Client: A tryptophan stands out on the strands of my target, a bacterial DUF3108 domain-containing protein. My design is a 67-residue minibinder.

Target: MYIGENISVIASFGLPYRIRPVRFKWNGKLFDIKEITYSWQTREGQTKVYHFSITDGKTLYELSFNTTSLLWSIEKIEV

Starting binder: QELSKAELVSRHLRMLDSYFNRSMASGKNVREAKRVTREYLAFLQGRRKYMSDDDKALFDALKAAAA

Predicted structure:
Amino acid sequence: MYIGENISVIASFGLPYRIRPVRFKWNGKLFDIKEITYSWQTREGQTKVYHFSITDGKTLYELSFNTTSLLWSIEKIEV
Amino acid sequence: QELSKAELVSRHLRMLDSYFNRSMASGKNVREAKRVTREYLAFLQGRRKYMSDDDKALFDALKAAAA
């Protein structure tokens, strides 16, 4: 099931990672990202979108970051 | 409590399938969706030994669709 919901994310920017999500809030709950397990980038017109497969140790989540809107979304959860 | 290697690989495959299907359904950037899918499958190839028969079938179907 796809989600596509905007969420609040704490991320770090810079080296060695250009963008690295660290923590996110969803459904009133705070999630610490234990590992980024895969990442990829896409383009939507002129906009670069970063995609992250991340885990909190129990569940795999897909997060996205739109570099034009500066909005983060949760796209998918895999239990 | 932590995901096993088999559980993790299975979740990656389902996440990739979800991404591929969303991207193909949009009709935008079909070429990119296929490229991303091929790259993600290449990452998962080394973990094929952890795949169930159903996971292997999904892997192979995605590989064919993204060719």

Consultant: Every structure and outcome here is a model's prediction, not a measurement. The binder's first helix lies over target Leu60 and Glu78, and its second covers target Tyr38 and that tryptophan, Trp40. Each candidate mutates the parent sequence, meaning the best binder so far, and is compared with it.

Client: Do Arg11 to Ala, Tyr19 to Ser, Glu32 to Gln and Phe43 to His favour binding?

Consultant: They favour predicted binding, and this becomes the parent sequence. Ala11 gives up arginine's hydrogen bonds but still touches target Leu60 and Glu78, while Gln32 keeps glutamate's contacts. Ser19 trades packing against target Trp40 for a hydrogen bond to target Lys76, and His43 adds one to the target's Thr37 backbone. These new bonds may outweigh the losses.

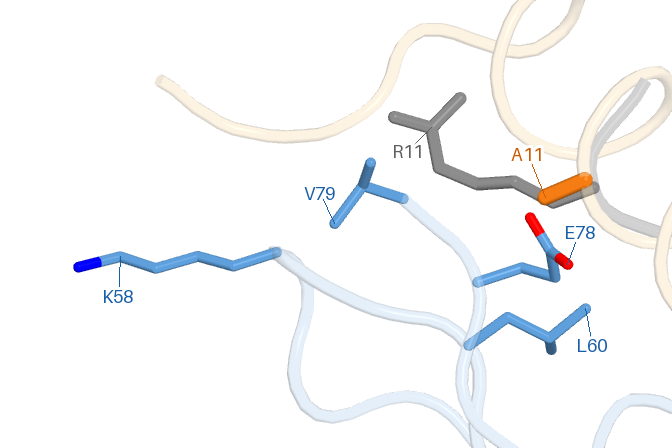
Arg11 to Ala, old side chain gray and new orange, with target Leu60, Glu78 and Val79 in blue. The close-ups each come from a single predicted structure, whose polar contacts are dashed; a bond that most other predictions lack is treated as absent in the text.

Client: Does a candidate with Glu2 to Arg, Leu3 to Val and Arg14 to Gly retain binding?

Consultant: It falls far short, with no reliable placement predicted. Two salt bridges are removed, Glu2 with target Lys34 and Arg14 with target Glu78, and glycine may loosen the helix.

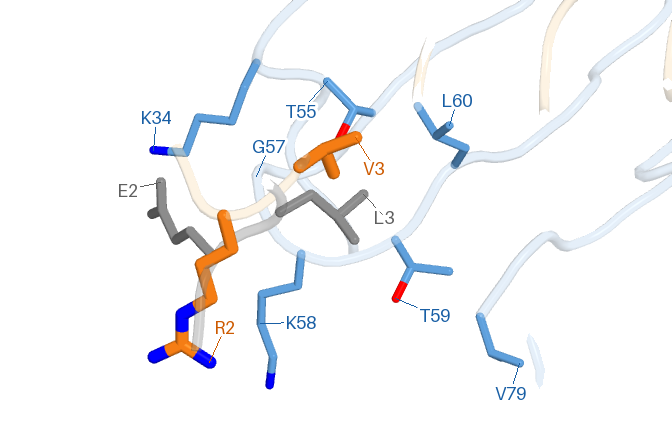
Leu3 to Val and Glu2 to Arg, near target Lys34, Gly57 and Lys58.

Client: What do Met15 to Ile, Ser18 to Leu, Ser19 to Asp and Arg22 to Trp do to affinity?

Consultant: They lower predicted affinity sharply, leaving the docking uncertain. Met15 nestles among target Leu60, Tyr61 and Ile77, where branched isoleucine may fit less readily than flexible methionine.

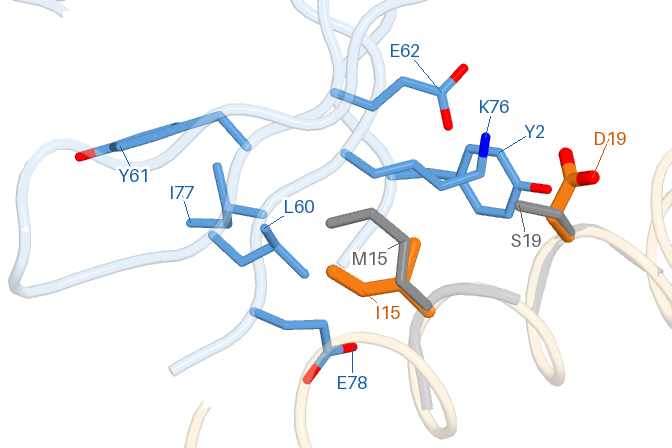
Met15 to Ile and Ser19 to Asp, overlaid on the parent's pose near target Leu60 and Lys76.

Client: Do Ala11 to Arg, Arg22 to His, Tyr40 to His and Ala64 to Lys compromise recognition?

Consultant: No, modelled recognition is about the same, and the parent sequence stays. Arg11 reaches target Val79, while His40 loses target Trp40 and Ser53 but keeps target Tyr38. His22 still meets target Tyr2, and Lys64 makes no steady contact.

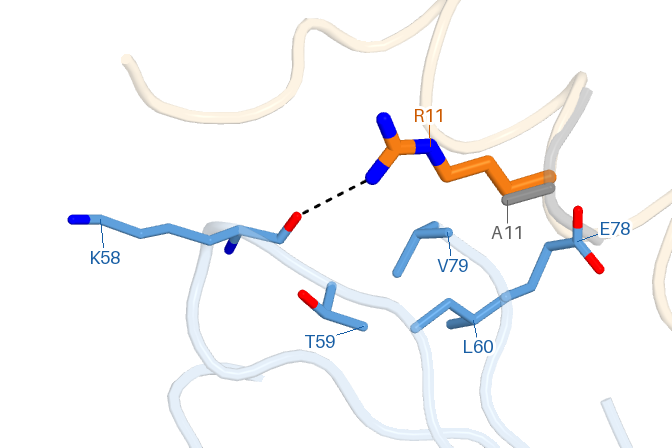
Ala11 to Arg, near target Leu60, Glu78 and Val79.

Client: Which way do His12 to Tyr, Ser18 to Val, Glu39 to Leu and Tyr40 to Leu push binding?

Consultant: Steeply downward, with no convincing complex predicted. His12 and Tyr40 hydrogen-bond to target Thr37 and Ser53 respectively. Tyrosine may crowd the first site, and leucine cannot supply the second bond.

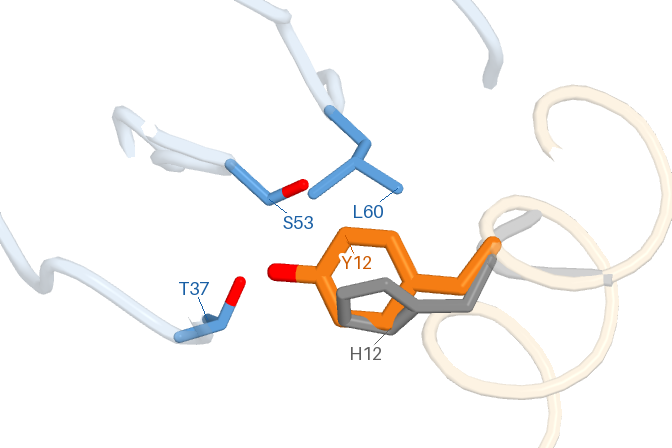
His12 to Tyr, overlaid on the parent's pose near target Thr37, Ser53 and Leu60.

Client: Do Glu2 to Met, Tyr40 to Gln and Met51 to Phe favour binding?

Consultant: They favour computed binding, and all carry forward. Met2 replaces the salt bridge to target Lys34 with packing, plausibly along lysine's hydrocarbon stem. Gln40 loses the bond to target Ser53 but still rests against target Tyr38 and Trp40. Phe51 has no steady contact, and no mutation can be credited alone.

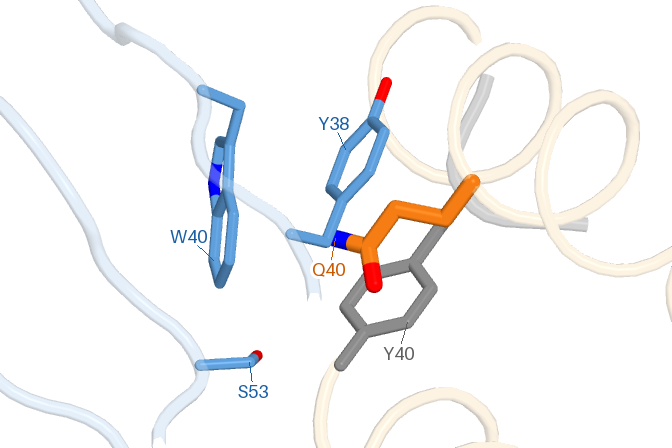
Tyr40 to Gln, near target Tyr38, Trp40 and Ser53.

Client: How does binding compare with Gln1 to Glu, His12 to Val, Arg35 to Ser and His43 to Met?

Consultant: It falls far short in the prediction, without a dependable pose. Both histidines lie against target Tyr38, so losing their rings, and His43's hydrogen bond, may be responsible.

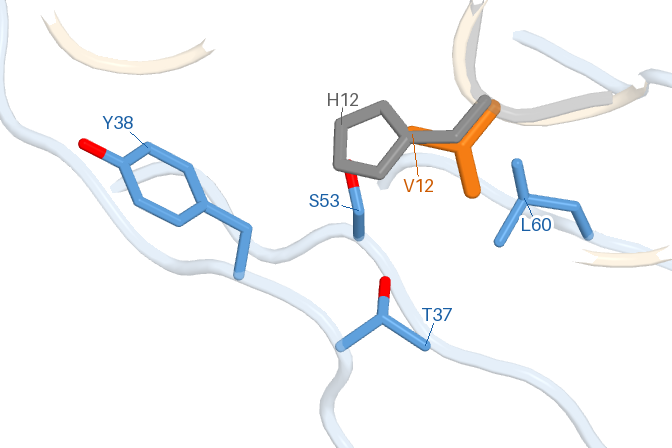
His12 to Val, overlaid on the parent's pose near target Thr37 and Tyr38.

Client: What happens to affinity with Met2 to Tyr, Arg22 to Tyr, Gln32 to Val and Val36 to Leu?

Consultant: Expected affinity drops greatly, and placement becomes unclear. Leucine may be too long where Val36 meets target Trp40, and valine cannot reproduce Gln32's hydrogen bond to the target's Arg43 backbone.

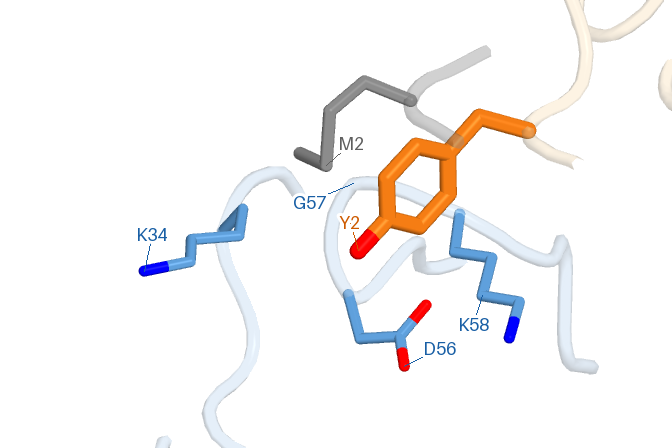
Met2 to Tyr, near target Lys34 and Gly57.

Client: Do Gln1 to Asn, Phe59 to His, Asp60 to Glu and Ala67 to Gln compromise recognition?

Consultant: No, predicted recognition improves, making this the parent sequence. Asn1 only grazes target Gly57 and Lys58, as glutamine does, and the others lack steady contacts. Ala11 regains packing against target Glu78, but the contacts hardly explain the gain.

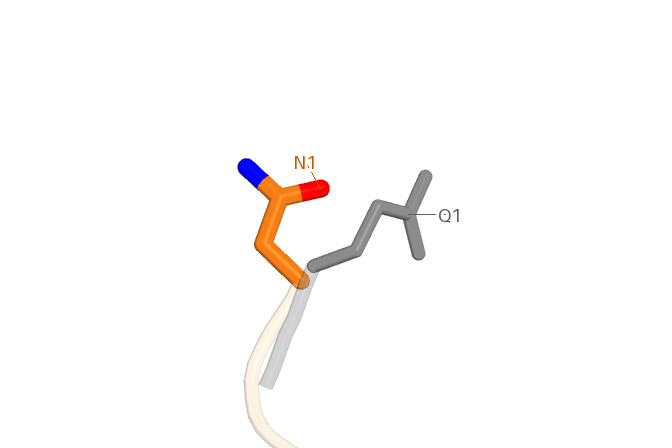
Gln1 to Asn, with no target residue close enough to draw.

Client: Which way do Ala11 to Arg, Gln32 to Glu, Gln40 to His and His43 to Phe push binding?

Consultant: Downward, in the model. Arg11 gains a bond to the target's Glu78 backbone and Glu32 keeps glutamine's contacts. However, His40 loses target Trp40 and Phe43 cannot hydrogen-bond to target Thr37, which may matter more.

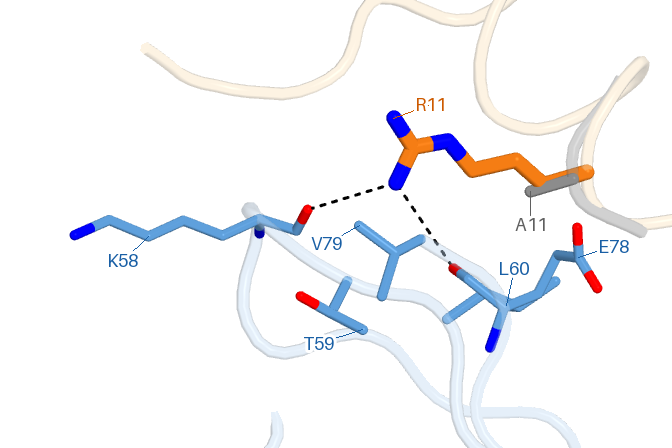
Ala11 to Arg, beside target Leu60, Glu78 and Val79.

Client: Do Leu3 to Tyr, His12 to Leu, Arg22 to Val and Glu39 to Ser favour binding?

Consultant: They strongly disfavour predicted binding, and no clear pose emerges. Leu3 pairs backbone to backbone with target Gly57 and leans on target Lys58 and Thr59. A bulky ring may disturb that fit.

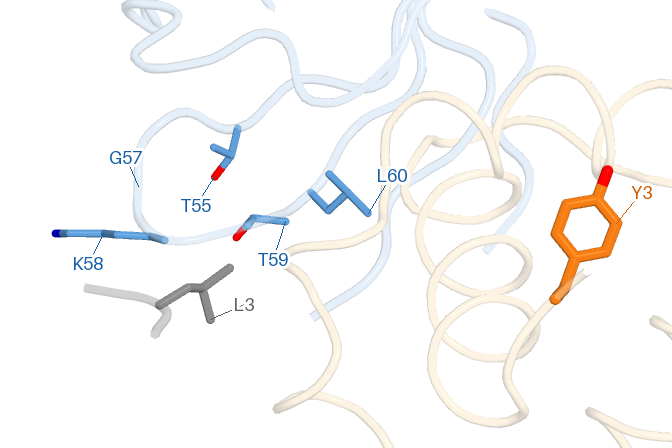
Leu3 to Tyr, overlaid on the parent's pose near target Gly57, Lys58 and Thr59.

Client: Is binding retained with Met2 to Gln, Leu3 to Gln, Gln32 to Asn and Val36 to Tyr?

Consultant: Computed binding falls far short, with docking unresolved. Glutamines may weaken the nonpolar packing around target Gly57, while tyrosine could crowd target Trp40.

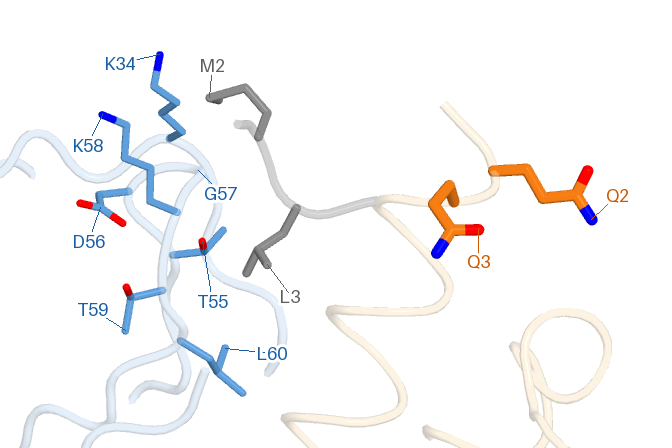
Leu3 to Gln and Met2 to Gln, overlaid on the parent's pose near target Lys34 and Gly57.

Client: What do Met2 to Ile, Leu3 to Phe, Arg14 to Ala and Arg22 to Glu do to affinity?

Consultant: They lower modelled affinity severely, leaving no trustworthy pose. Alanine cannot keep Arg14's salt bridge to target Glu78 or its bond to the target's Val79 backbone. Reshaping Leu3 may add to the cost.

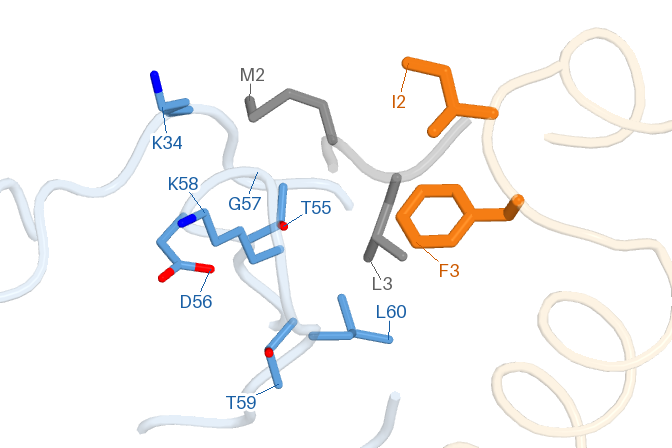
Leu3 to Phe and Met2 to Ile, overlaid on the parent's pose near target Lys34 and Lys58.

Client: Do Leu8 to Val, Ala11 to Met, Gln32 to Trp and His43 to Val compromise recognition?

Consultant: Yes, badly, and no settled complex is predicted. Valine may not reach Leu8's partners, target Thr55 and Leu60, and the second helix loses both side chains that bond to the target's backbone.

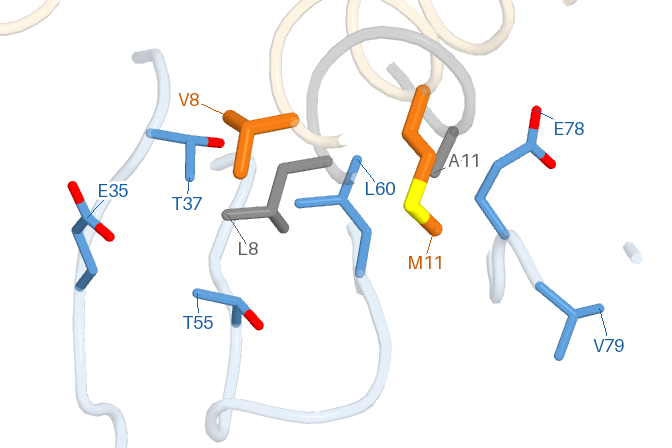
Ala11 to Met and Leu8 to Val, near target Thr55, Leu60 and Glu78.

Client: Which way do Asn1 to Arg, Ala11 to Gly, Arg22 to His and Arg35 to His push binding?

Consultant: Predicted binding moves downward. Without alanine's methyl group, Gly11 only brushes target Leu60 and Glu78, and may destabilise the helix. Nearby, His12 loses target Leu60 and Met15 loses target Ile77, though His22 keeps target Tyr2.

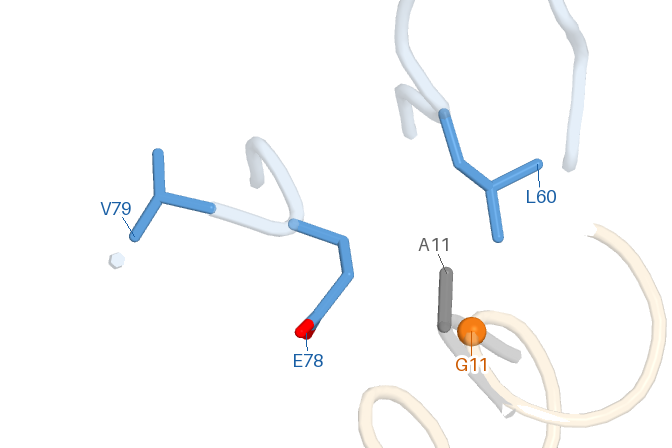
Ala11 to Gly, near target Leu60, Glu78 and Val79.

Client: Do Leu8 to Gln, Met15 to Gln, Arg35 to Val and Arg47 to Lys favour binding?

Consultant: They heavily disfavour computed binding, leaving the pose in doubt. Leu8 and Met15 both cover target Leu60, a nonpolar surface that probably suits amides poorly.

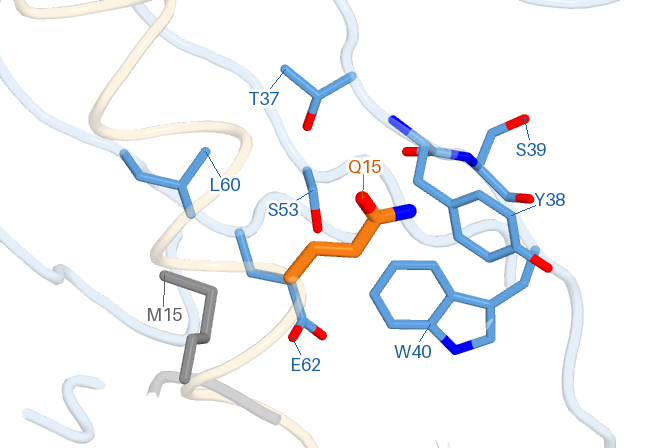
Met15 to Gln, overlaid on the parent's pose near target Trp40, Ser53 and Leu60.

Client: Is binding retained with Asn1 to Tyr, Leu3 to Arg, Gln32 to Glu and Arg35 to Gln?

Consultant: It falls far short, with no firm placement predicted. Binder positions 1 and 35 scarcely meet the target, and Glu32 keeps its contacts in other designs. That casts suspicion on replacing Leu3 with a positive charge beside target Lys58.

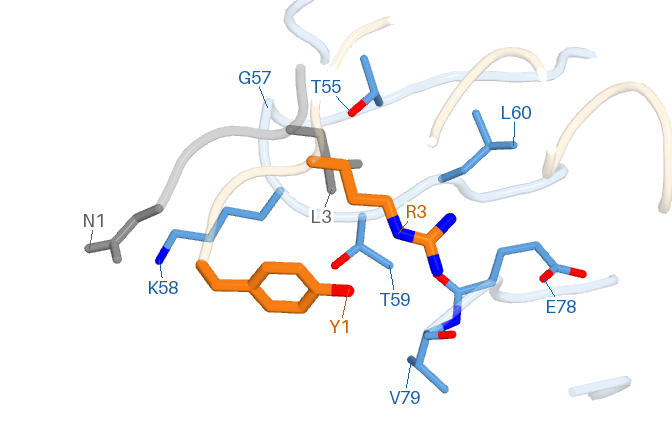
Leu3 to Arg and Asn1 to Tyr, near target Gly57, Lys58 and Thr59.

Client: What do Leu3 to Val, Arg14 to Glu, Met15 to Tyr and Val36 to Ile do to affinity?

Consultant: They lower expected affinity drastically, with no credible docking. Glu14 would likely repel target Glu78, arginine's former partner, and tyrosine may overfill Met15's niche.

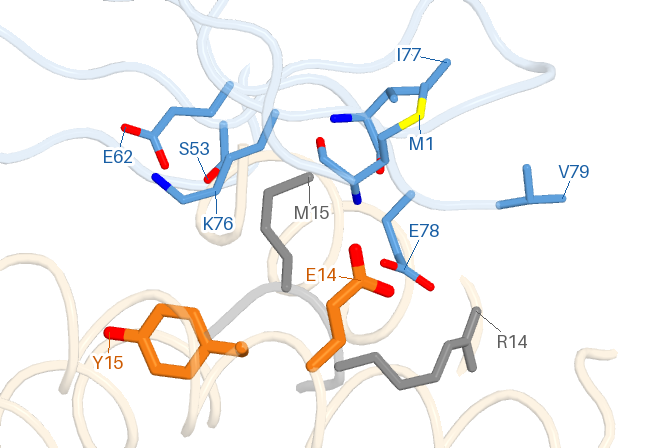
Met15 to Tyr and Arg14 to Glu, overlaid on the parent's pose near target Lys76 and Glu78.

Client: Which design is best overall?

Consultant: The ninth candidate, which also carries the mutations of the first and sixth. It ranks far above the start, with a confidently predicted interface.

Final binder: NMLSKAELVSAHLRMLDSSFNRSMASGKNVRQAKRVTREQLAHLQGRRKYFSDDDKALHEALKAAAQ

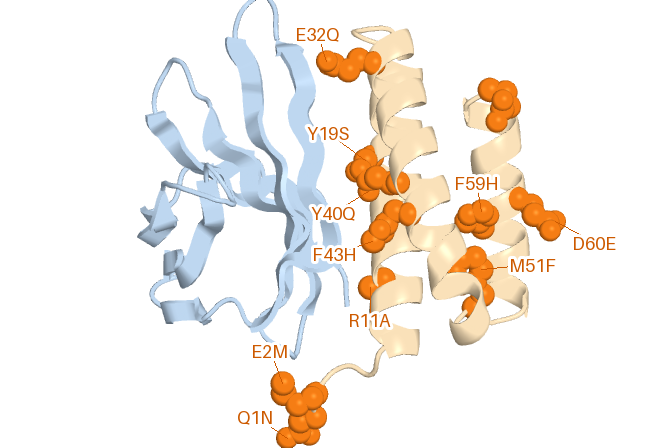
The final complex, target pale blue and binder pale orange, with side chains that differ from the start as orange spheres.

Client: What does this target want from a binder?

Consultant: The predictions favour Met2 and Leu3 against the target's Gly57 loop, nonpolar Leu8, Ala11 and Met15 around target Leu60, and positive Arg14 beside target Glu78. They favour His12 and His43 against target Tyr38, with compact Val36 and Gln40 against target Trp40. Ser19, Gln32 and His43 supply hydrogen bonds, to target Lys76 and the target's Arg43 and Thr37 backbones respectively.

They disfavour candidates that replace the binder's Leu3, Leu8, His12, Arg14, Met15 or Val36, or put glycine in its first helix. Because the mutations come in groups, each of these preferences remains an inference.